The target was the DUF91 domain-containing protein from Campylobacter.

Target sequence: MEQFIDENKRYNKILVCENKVKLTLGCNGREFYKILIDTKDTSKLKNEIARCDYVIATTDLEGIIIYVELKGGDLQKAFDQILNTHNFLNEKFSKRYIAIAYTGTPEASSILQRNTIRFKKRSFQRPFTSTKALMLKYDLETQEISK

Starting minibinder sequence: SLIGTPEFQSLNAFRRLVAIQDAYREEFERRAAGLGGEERERLRRETRRRSQQAQAEEMERELRRRQQ

Co-folded model of the target and the binder:
């Protein structure tokens, strides 16, 4: 069973699941918050700002933040939702990552290339993307997120 | 309440969400003391739901502030 960050700050693994799509983060002893951003309440907020699904961030509130979108729409929409969320949060993390699970399309390669450049200008690392489950890990020595 | 304090209002939106999540975690730890099994898990799920609702409400408030 996946540990819930709310009750225990020492996690071996974080699981995020949306629409039967999974992301796992191997935490390697580092503590992370998991914060649900898209609450599925569509009454007042849906038409004003689209948002990504989750954010995963180190508990020091300075090191690492990961913006997560799991099959919420097409790939370009996922990037737009992540940018909206980033602008909304006004956070000051040192390393910013993107993790997207998407439905494959012929345009995916060009969309990925454009948005990698777009987000690098905002100090994001190269996106992690997949048409399947995402399996990421925190590397204690480099303090980086990798596949 | 937490949300009404000047300290909370001075935080950026991300840190406000974290503060809410931490407050509910602390409430769970206090209420779960001495509980086990299904009773503890039921409380955990309930507290998680309440935490997520409070976070959603804070995001709605922040969004409205930015529209003014």
């Amino acid at each position: 069973m996946e540990q819930f960050i709310d009750e225990n700050k020492r996690y071996n693994k974080i699981l995020v699941c949306e629409n039967k799509v999974k992301l796992t983060l191997g935490c390697n002893g580092r503590e992370f918050y998991k914060i649900l951003i898209d609450t599925k309440d569509t009454s007042k907020l849906k038409n004003e700002i689209a948002r990504c699904d989750y954010v995963i961030a180190t508990t020091d509130l300075e090191g690492i933040i990961i913006y997560v979108e799991l099959k919420g729409g097409d790939l370009q929409k996922a990037f737009d939702q992540i940018l909206n969320t980033h602008n909304f949060l006004n956070e000051k993390f040192s390393k910013r990552y993107i993790a997207i699970a998407y439905t494959g399309t012929p345009e995916a390669s060009s969309i990925l290339q454009r948005n990698t450049i777009r987000f690098k200008k905002r100090s994001f690392q190269r996106p992690f993307t997949s048409t399947k489950a995402l399996m990421l890990k925190y590397d204690l020595e480099t303090q980086e997120i990798s596949k | 309440s937490l949300i009404g304090t000047p300290e909370f209002q001075s935080l950026n939106a991300f840190r406000r969400l974290v503060a809410i999540q931490d407050a509910y975690r602390e409430e769970f730890e206090r209420r779960a003391a001495g509980l086990g099994g299904e009773e503890r898990e039921r409380l955990r799920r309930e507290t998680r739901r309440r935490s997520q609702q409070a976070q959603a409400e804070e995001m709605e408030r922040e969004l409205r502030r930015r529209q003014q």

All structures and binding outcomes described here were computational predictions, and none came from an experiment.

## Candidate 1: Asn12

The swap p.Asn12Leu replaced a binder loop residue that lay against target Asn90 and hydrogen-bonded to its backbone. Relative to the starting design, it was predicted to be severely damaging. The variant could not be placed reliably on the target. Leucine's side chain cannot form hydrogen bonds, so the loop had probably lost a polar anchor.

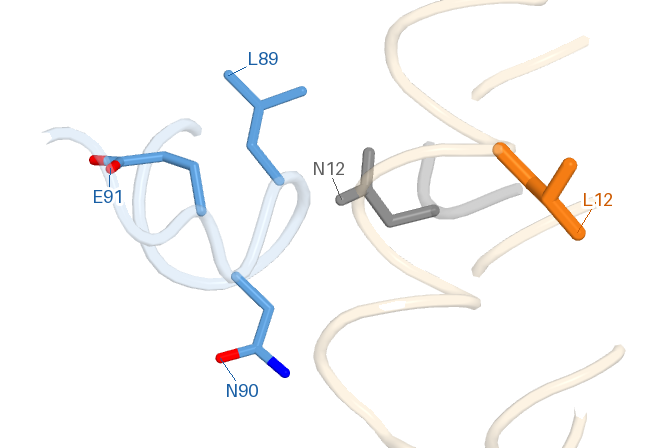
The site of p.Asn12Leu, with the old side chain in gray, the new one in orange and target Leu89, Asn90 and Glu91 in blue. In every panel, a dashed line is a polar contact in that particular model; the text goes by what most predictions agree on, which may be fewer bonds.

## Candidate 2: Gly4 and Arg66

This candidate paired p.Gly4Glu, at a loop position with no persistent target contact, with p.Arg66Gln in helix 3. The arginine had rested on target Phe88 and hydrogen-bonded to the backbones of Asn87 and Phe88. The pair was predicted to be advantageous and became the running best. Binder Glu4 formed no lasting contact, while Gln66 kept both interactions with target Phe88. A shorter, neutral donor apparently sufficed there, although the contacts did not explain the gain and neither swap was tested alone.

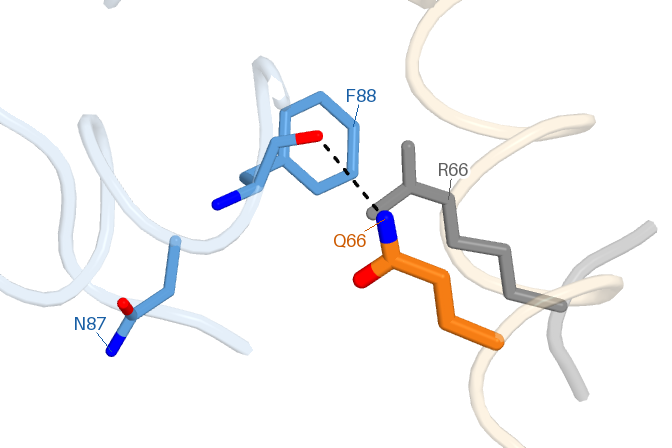
The p.Arg66Gln swap beside target Asn87 and Phe88.

## Candidate 3: Phe14 and Gln52

Here p.Phe14Asp accompanied p.Gln52Ser. Binder Phe14, in helix 2, had nestled among target Ile35, Ala57, Ile65, Leu89, Glu91 and Phe93, sharing a backbone hydrogen bond with Leu89. Binder Gln52, in helix 3, had only grazed target Leu36 and Thr39. The predicted effect was severely damaging, and no dependable binding arrangement emerged. Burying a charge in a largely hydrophobic pocket was the likelier cause, though the swaps were not separated.

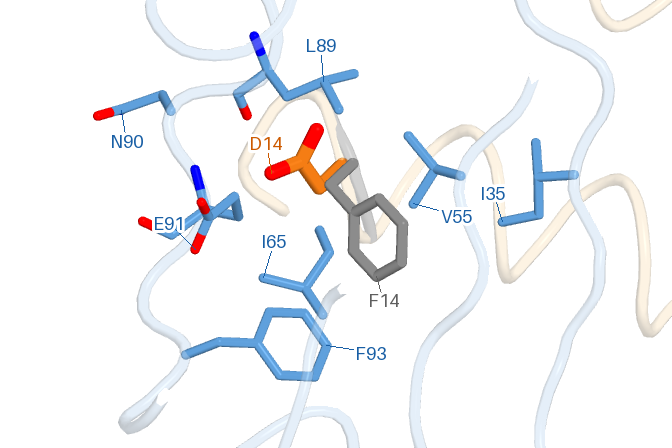
The p.Phe14Asp variant superimposed on the earlier design's pose, among target residues including Ile35, Val55, Leu89 and Phe93.

## Candidate 4: Glu41 and Met59

Helix 3 received p.Glu41Asn and p.Met59Tyr. The glutamate had sat near the similarly charged target Glu2, and the methionine against target Ile37 and Phe88. Together they were predicted to be highly damaging. Binder Asn41 had no stable partner, while Tyr59 kept the methionine's contacts and added target Arg51. The binder moved, however, and its Ala56 left target Thr39. A rigid ring may have fitted less easily than flexible methionine, but its share of the loss was uncertain.

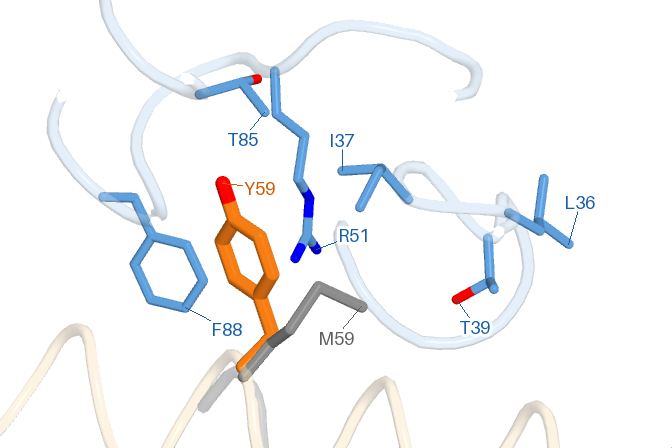
A view of p.Met59Tyr with target Ile37, Thr39, Arg51 and Phe88.

## Candidate 5: Gln21

In helix 2, p.Gln21His replaced a glutamine that touched target Asn8 and hydrogen-bonded to the backbone of target Lys34. It was predicted to be damaging. The binder shifted, with its histidine now meeting target Phe4 and Ile5 and bonding to the latter's backbone, while binder Asp22 lost its packing against target Tyr33. The original hydrogen bond had plausibly helped to hold the helix in register.

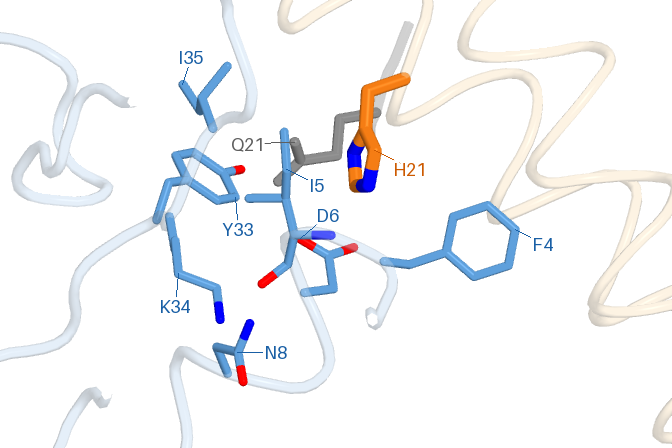
The surroundings of p.Gln21His, including target Phe4, Ile5, Asn8 and Lys34.

## Candidate 6: Gln67

Near the binder's C-terminus, p.Gln67Asp altered a residue in light contact with target Glu48. Modelling indicated a damaging effect. The aspartate found no consistent partner, and binder Ala56 parted from target Thr39. Introducing a negative charge near the target's glutamate may have been unfavorable.

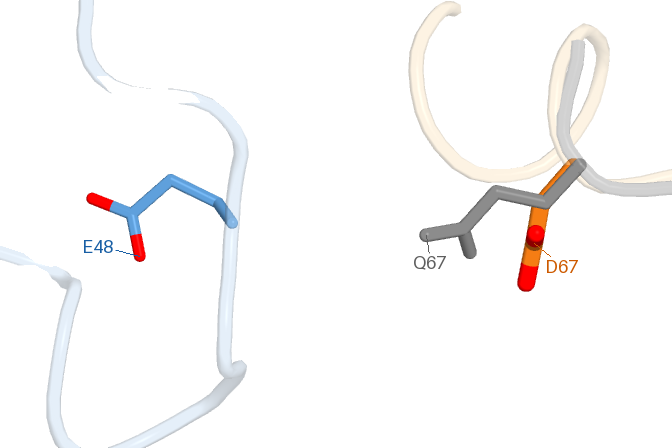
The p.Gln67Asp swap shown with target Glu48.

## Candidate 7: Leu17

The swap p.Leu17Tyr enlarged a helix 2 side chain that had just brushed target Ile37 and Leu89. It was predicted to be strongly damaging. The tyrosine made no sustained target contact. Helix 3 gained some packing, but binder Phe14 lost target Ile65 and binder Gln21 lost its bond to target Lys34. The larger ring possibly disturbed the seating of helix 2.

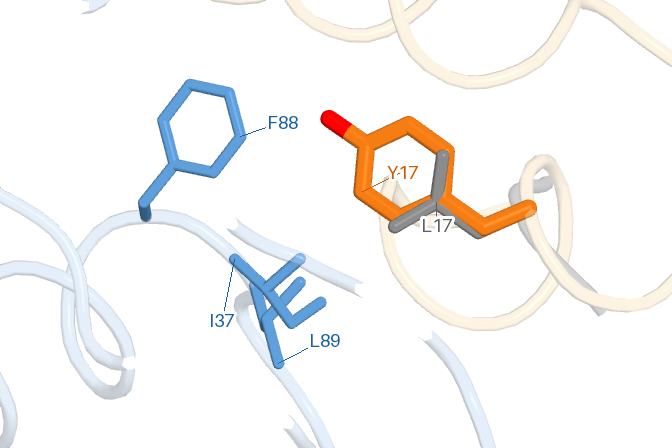
A close-up of p.Leu17Tyr with target Ile37, Phe88 and Leu89.

## Candidate 8: Asn12

With p.Asn12Thr, a small polar residue replaced the asparagine that bonded to the backbone of target Asn90. The change was computed to be severely damaging. Threonine only skimmed target Leu89 and Asn90, and the backbone bond between binder Ala13 and target Leu89 disappeared. Taken with the leucine variant, this suggested that the loop needed the reach and geometry of asparagine's amide, and that polarity alone was insufficient.

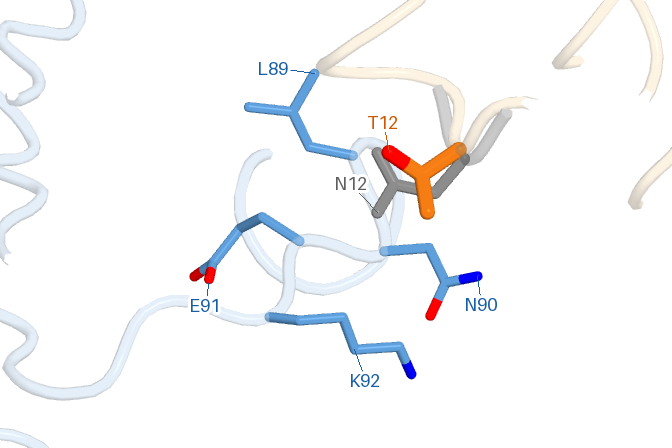
The p.Asn12Thr swap alongside target Leu89, Asn90, Glu91 and Lys92.

## Candidate 9: Leu17 and Arg25

This candidate combined p.Leu17Trp and p.Arg25Asn in helix 2. The leucine had lightly touched target Ile37 and Leu89, and the arginine had lain near positively charged target Lys9. The combination was predicted to be damaging. Binder Asn25 lacked a regular partner, whereas Trp17 met target Ile37, Thr39 and Phe88 and bonded to the backbone of target Leu36. The binder was displaced, and its Phe14 lost target Ala57 and Ile65. As with tyrosine, bulk at position 17 may have cost packing nearby, although the second swap confounded that reading.

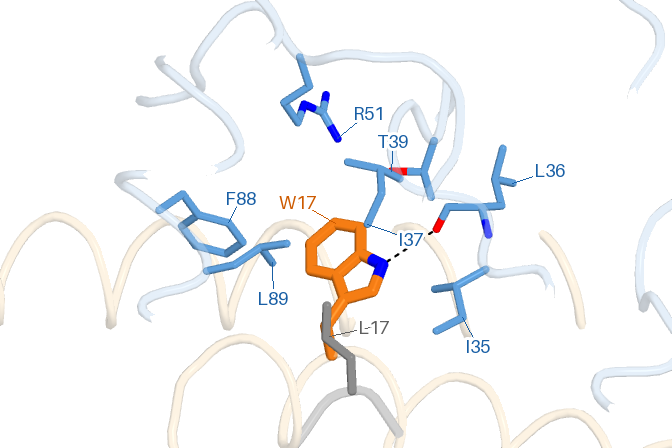
The p.Leu17Trp swap among target Leu36, Ile37, Thr39 and Phe88.

## Candidate 10: Arg44

In helix 3, p.Arg44Lys exchanged one basic residue for another where the arginine had formed a salt bridge with target Glu2. A damaging effect was predicted. The lysine paired with target Asp6 instead, and binder Thr47 and Arg48 gained contact with target Ile5. These contacts offered no clear explanation for the decline.

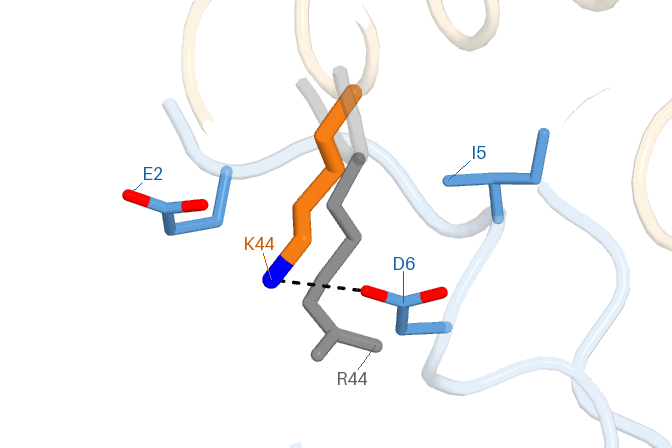
A view of p.Arg44Lys with target Glu2, Ile5 and Asp6.

## Candidate 11: Gln52 and Gln66

Two binder glutamines were replaced through p.Gln52Met and p.Gln66Met. The first had made marginal contact with target Leu36 and Thr39, and the second had leaned on target Phe88 while bonding to its backbone. The pair was predicted to be highly damaging. Binder Met52 scarcely reached target Leu36, and binder Met66 stayed against target Phe88 without the hydrogen bond. Since arginine and glutamine had both supplied that bond, its absence was a plausible, though not isolated, cause.

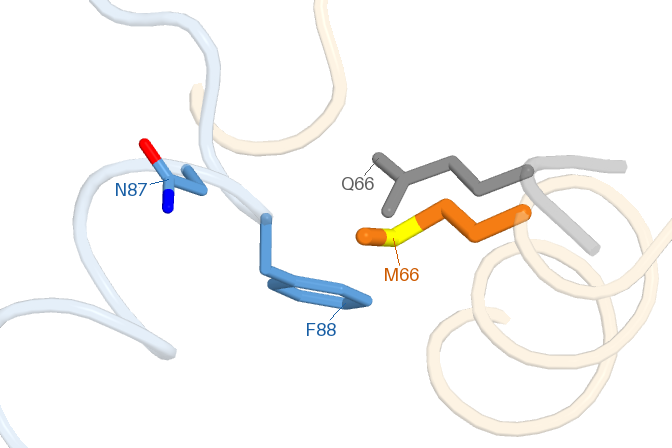
The p.Gln66Met swap next to target Asn87 and Phe88.

## Candidate 12: Glu60

The swap p.Glu60Gln neutralized a helix 3 residue that had only glancing contact with target Leu45. It emerged as damaging in the predictions. The glutamine settled more fully against that leucine, while binder Ala56 lost target Thr39. The negative charge may have been useful, but no lost salt bridge accounted for the result.

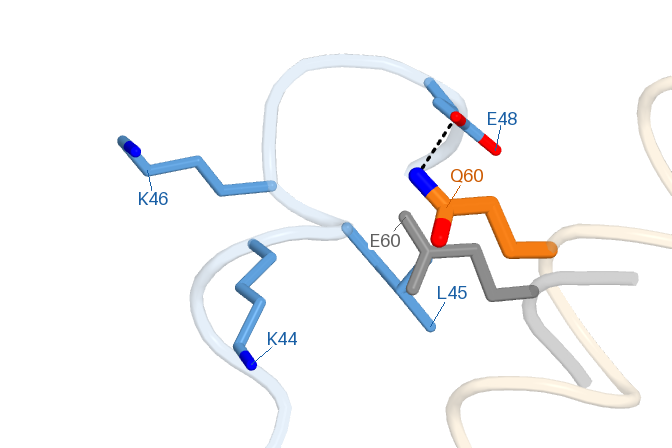
The site of p.Glu60Gln with target Lys44, Leu45, Lys46 and Glu48.

## Candidate 13: Phe14

With p.Phe14Leu, a smaller hydrophobic residue replaced the ring lodged among target Ile35, Ala57, Ile65, Leu89, Glu91 and Phe93. This was predicted to be severely damaging. Of those target partners, leucine retained only Leu89 and Phe93, and the backbone hydrogen bond was gone. Farther along the helix, binder Gln21 lost its bond to target Lys34. The pocket appeared to require the size and shape of the aromatic ring as well as its hydrophobicity.

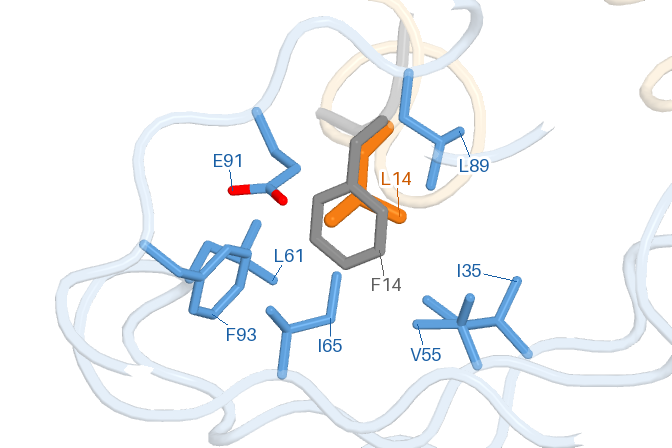
The p.Phe14Leu swap amid target residues including Ile35, Ile65, Leu89 and Phe93.

## Candidate 14: Gln52 and Leu63

The swaps p.Gln52Phe and p.Leu63Phe placed two rings on helix 3. The glutamine had grazed target Leu36 and Thr39, and the leucine had rested against target Glu48 and Ile49. The computed outcome was strongly damaging. The rings contacted target Leu36 and Ile49, respectively, while binder Gln21 lost its bond to target Lys34. Added bulk on one helix may have disturbed the other, though neither ring could be blamed individually.

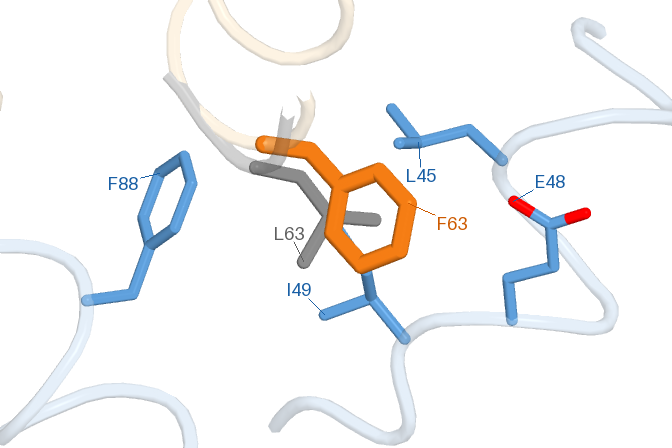
A close-up of p.Leu63Phe with target Leu45, Glu48, Ile49 and Phe88.

## Candidate 15: Arg15

Early in helix 2, p.Arg15Leu replaced an arginine that lay along target Leu61 and hydrogen-bonded to its backbone. The swap was predicted to be highly damaging. Leucine preserved the packing but not the bond, and the binder changed position, losing the hydrogen bonds from its Asn12 and Ala13 to target Asn90 and Leu89. The arginine had probably helped to fasten this whole segment.

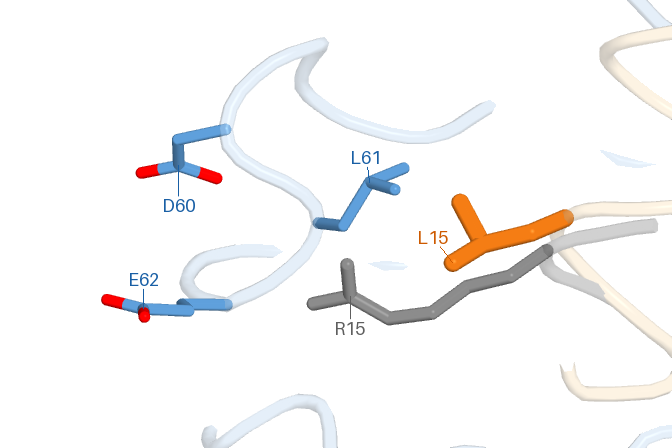
The p.Arg15Leu swap beside target Asp60, Leu61 and Glu62.

## Candidate 16: Arg25

The swap p.Arg25Phe put an aromatic ring in place of the helix 2 arginine near target Lys9. It was predicted to be advantageous and joined the swaps of candidate 2 in the running best. The ring lay against target Glu7 and Asn8, and binder Gln21 and Asp22 both gained hydrogen bonds to that asparagine. Binder Phe14 gained target Val55 while losing Ile65. Relief of charge repulsion and the new packing probably both contributed.

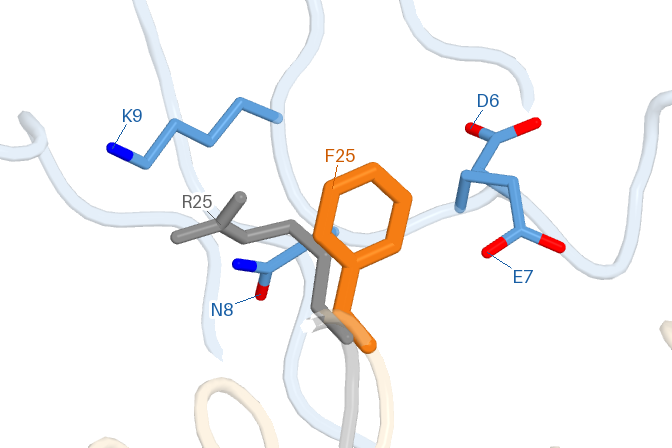
The surroundings of p.Arg25Phe, with target Asp6, Glu7, Asn8 and Lys9.

## Candidate 17: Gln21 and Leu63

Here p.Gln21Val was combined with p.Leu63Val. The glutamine had hydrogen-bonded to target Asn8 and the backbone of Lys34, and the leucine had touched target Leu45. Against the updated running best, the pair was predicted to be severely damaging. Binder Val21 met target Asn8 but made neither bond, and binder Val63 contacted target Ile49 and Phe88. The binder shifted, drawing its Phe25 off target Asn8. The missing bonds and valine's low helix propensity were possible causes, but the two swaps could not be disentangled.

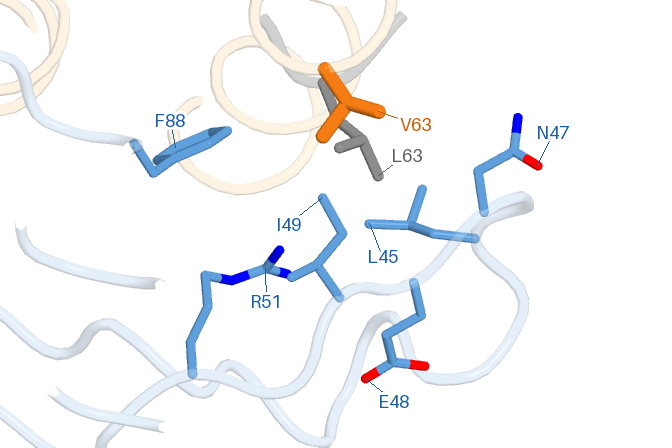
The p.Leu63Val swap with target Leu45, Ile49 and Phe88.

## The resulting design

The overall best was candidate 16, which carried p.Gly4Glu, p.Arg25Phe and p.Arg66Gln and was predicted to be a large improvement on the starting design.

Final sequence: SLIETPEFQSLNAFRRLVAIQDAYFEEFERRAAGLGGEERERLRRETRRRSQQAQAEEMERELRRQQQ

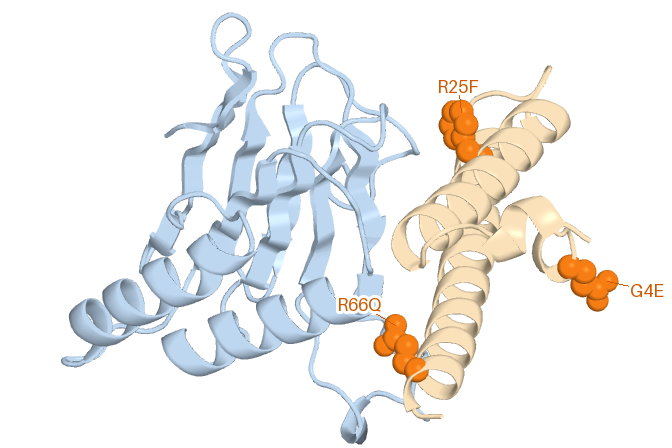
The whole final complex, with the target in pale blue, the binder in pale orange and side chains that differ from the start as orange spheres.

## What the predictions favored

In the confidently modelled final interface, the clearest requirements lay in binder helix 2 and the preceding loop. The predictions favored phenylalanine at binder position 14, filling the pocket formed by target Ile35, Val55, Ala57, Leu89, Glu91 and Phe93. Around this anchor they favored side chains that could hydrogen-bond to the target backbone: binder Asn12, Arg15 and Gln21 reached target Asn90, Leu61 and Lys34, respectively. Leucine was preferred to a large aromatic residue at binder position 17, whereas at position 25, near target Lys9, phenylalanine was preferred to arginine.

Helix 3 supplied a second contact surface, with binder Met59 against target Ile37 and Phe88, binder Leu63 against target Leu45, and binder Gln66 bonded to the backbone of target Phe88. The predictions pointed to medium-sized hydrophobic residues at positions 59 and 63 and a hydrogen-bond donor at 66, although this evidence came from paired swaps. They also favored retaining binder Arg44, Glu60 and Gln67 over the polar alternatives tried.

The changes to avoid, on these predictions, were shrinking or charging the aromatic anchor, removing side chains that bonded to the target backbone, and adding bulk where a leucine or methionine already fitted. New contacts were a poor guide on their own, since several candidates gained them while losing established ones and were predicted to fare worse.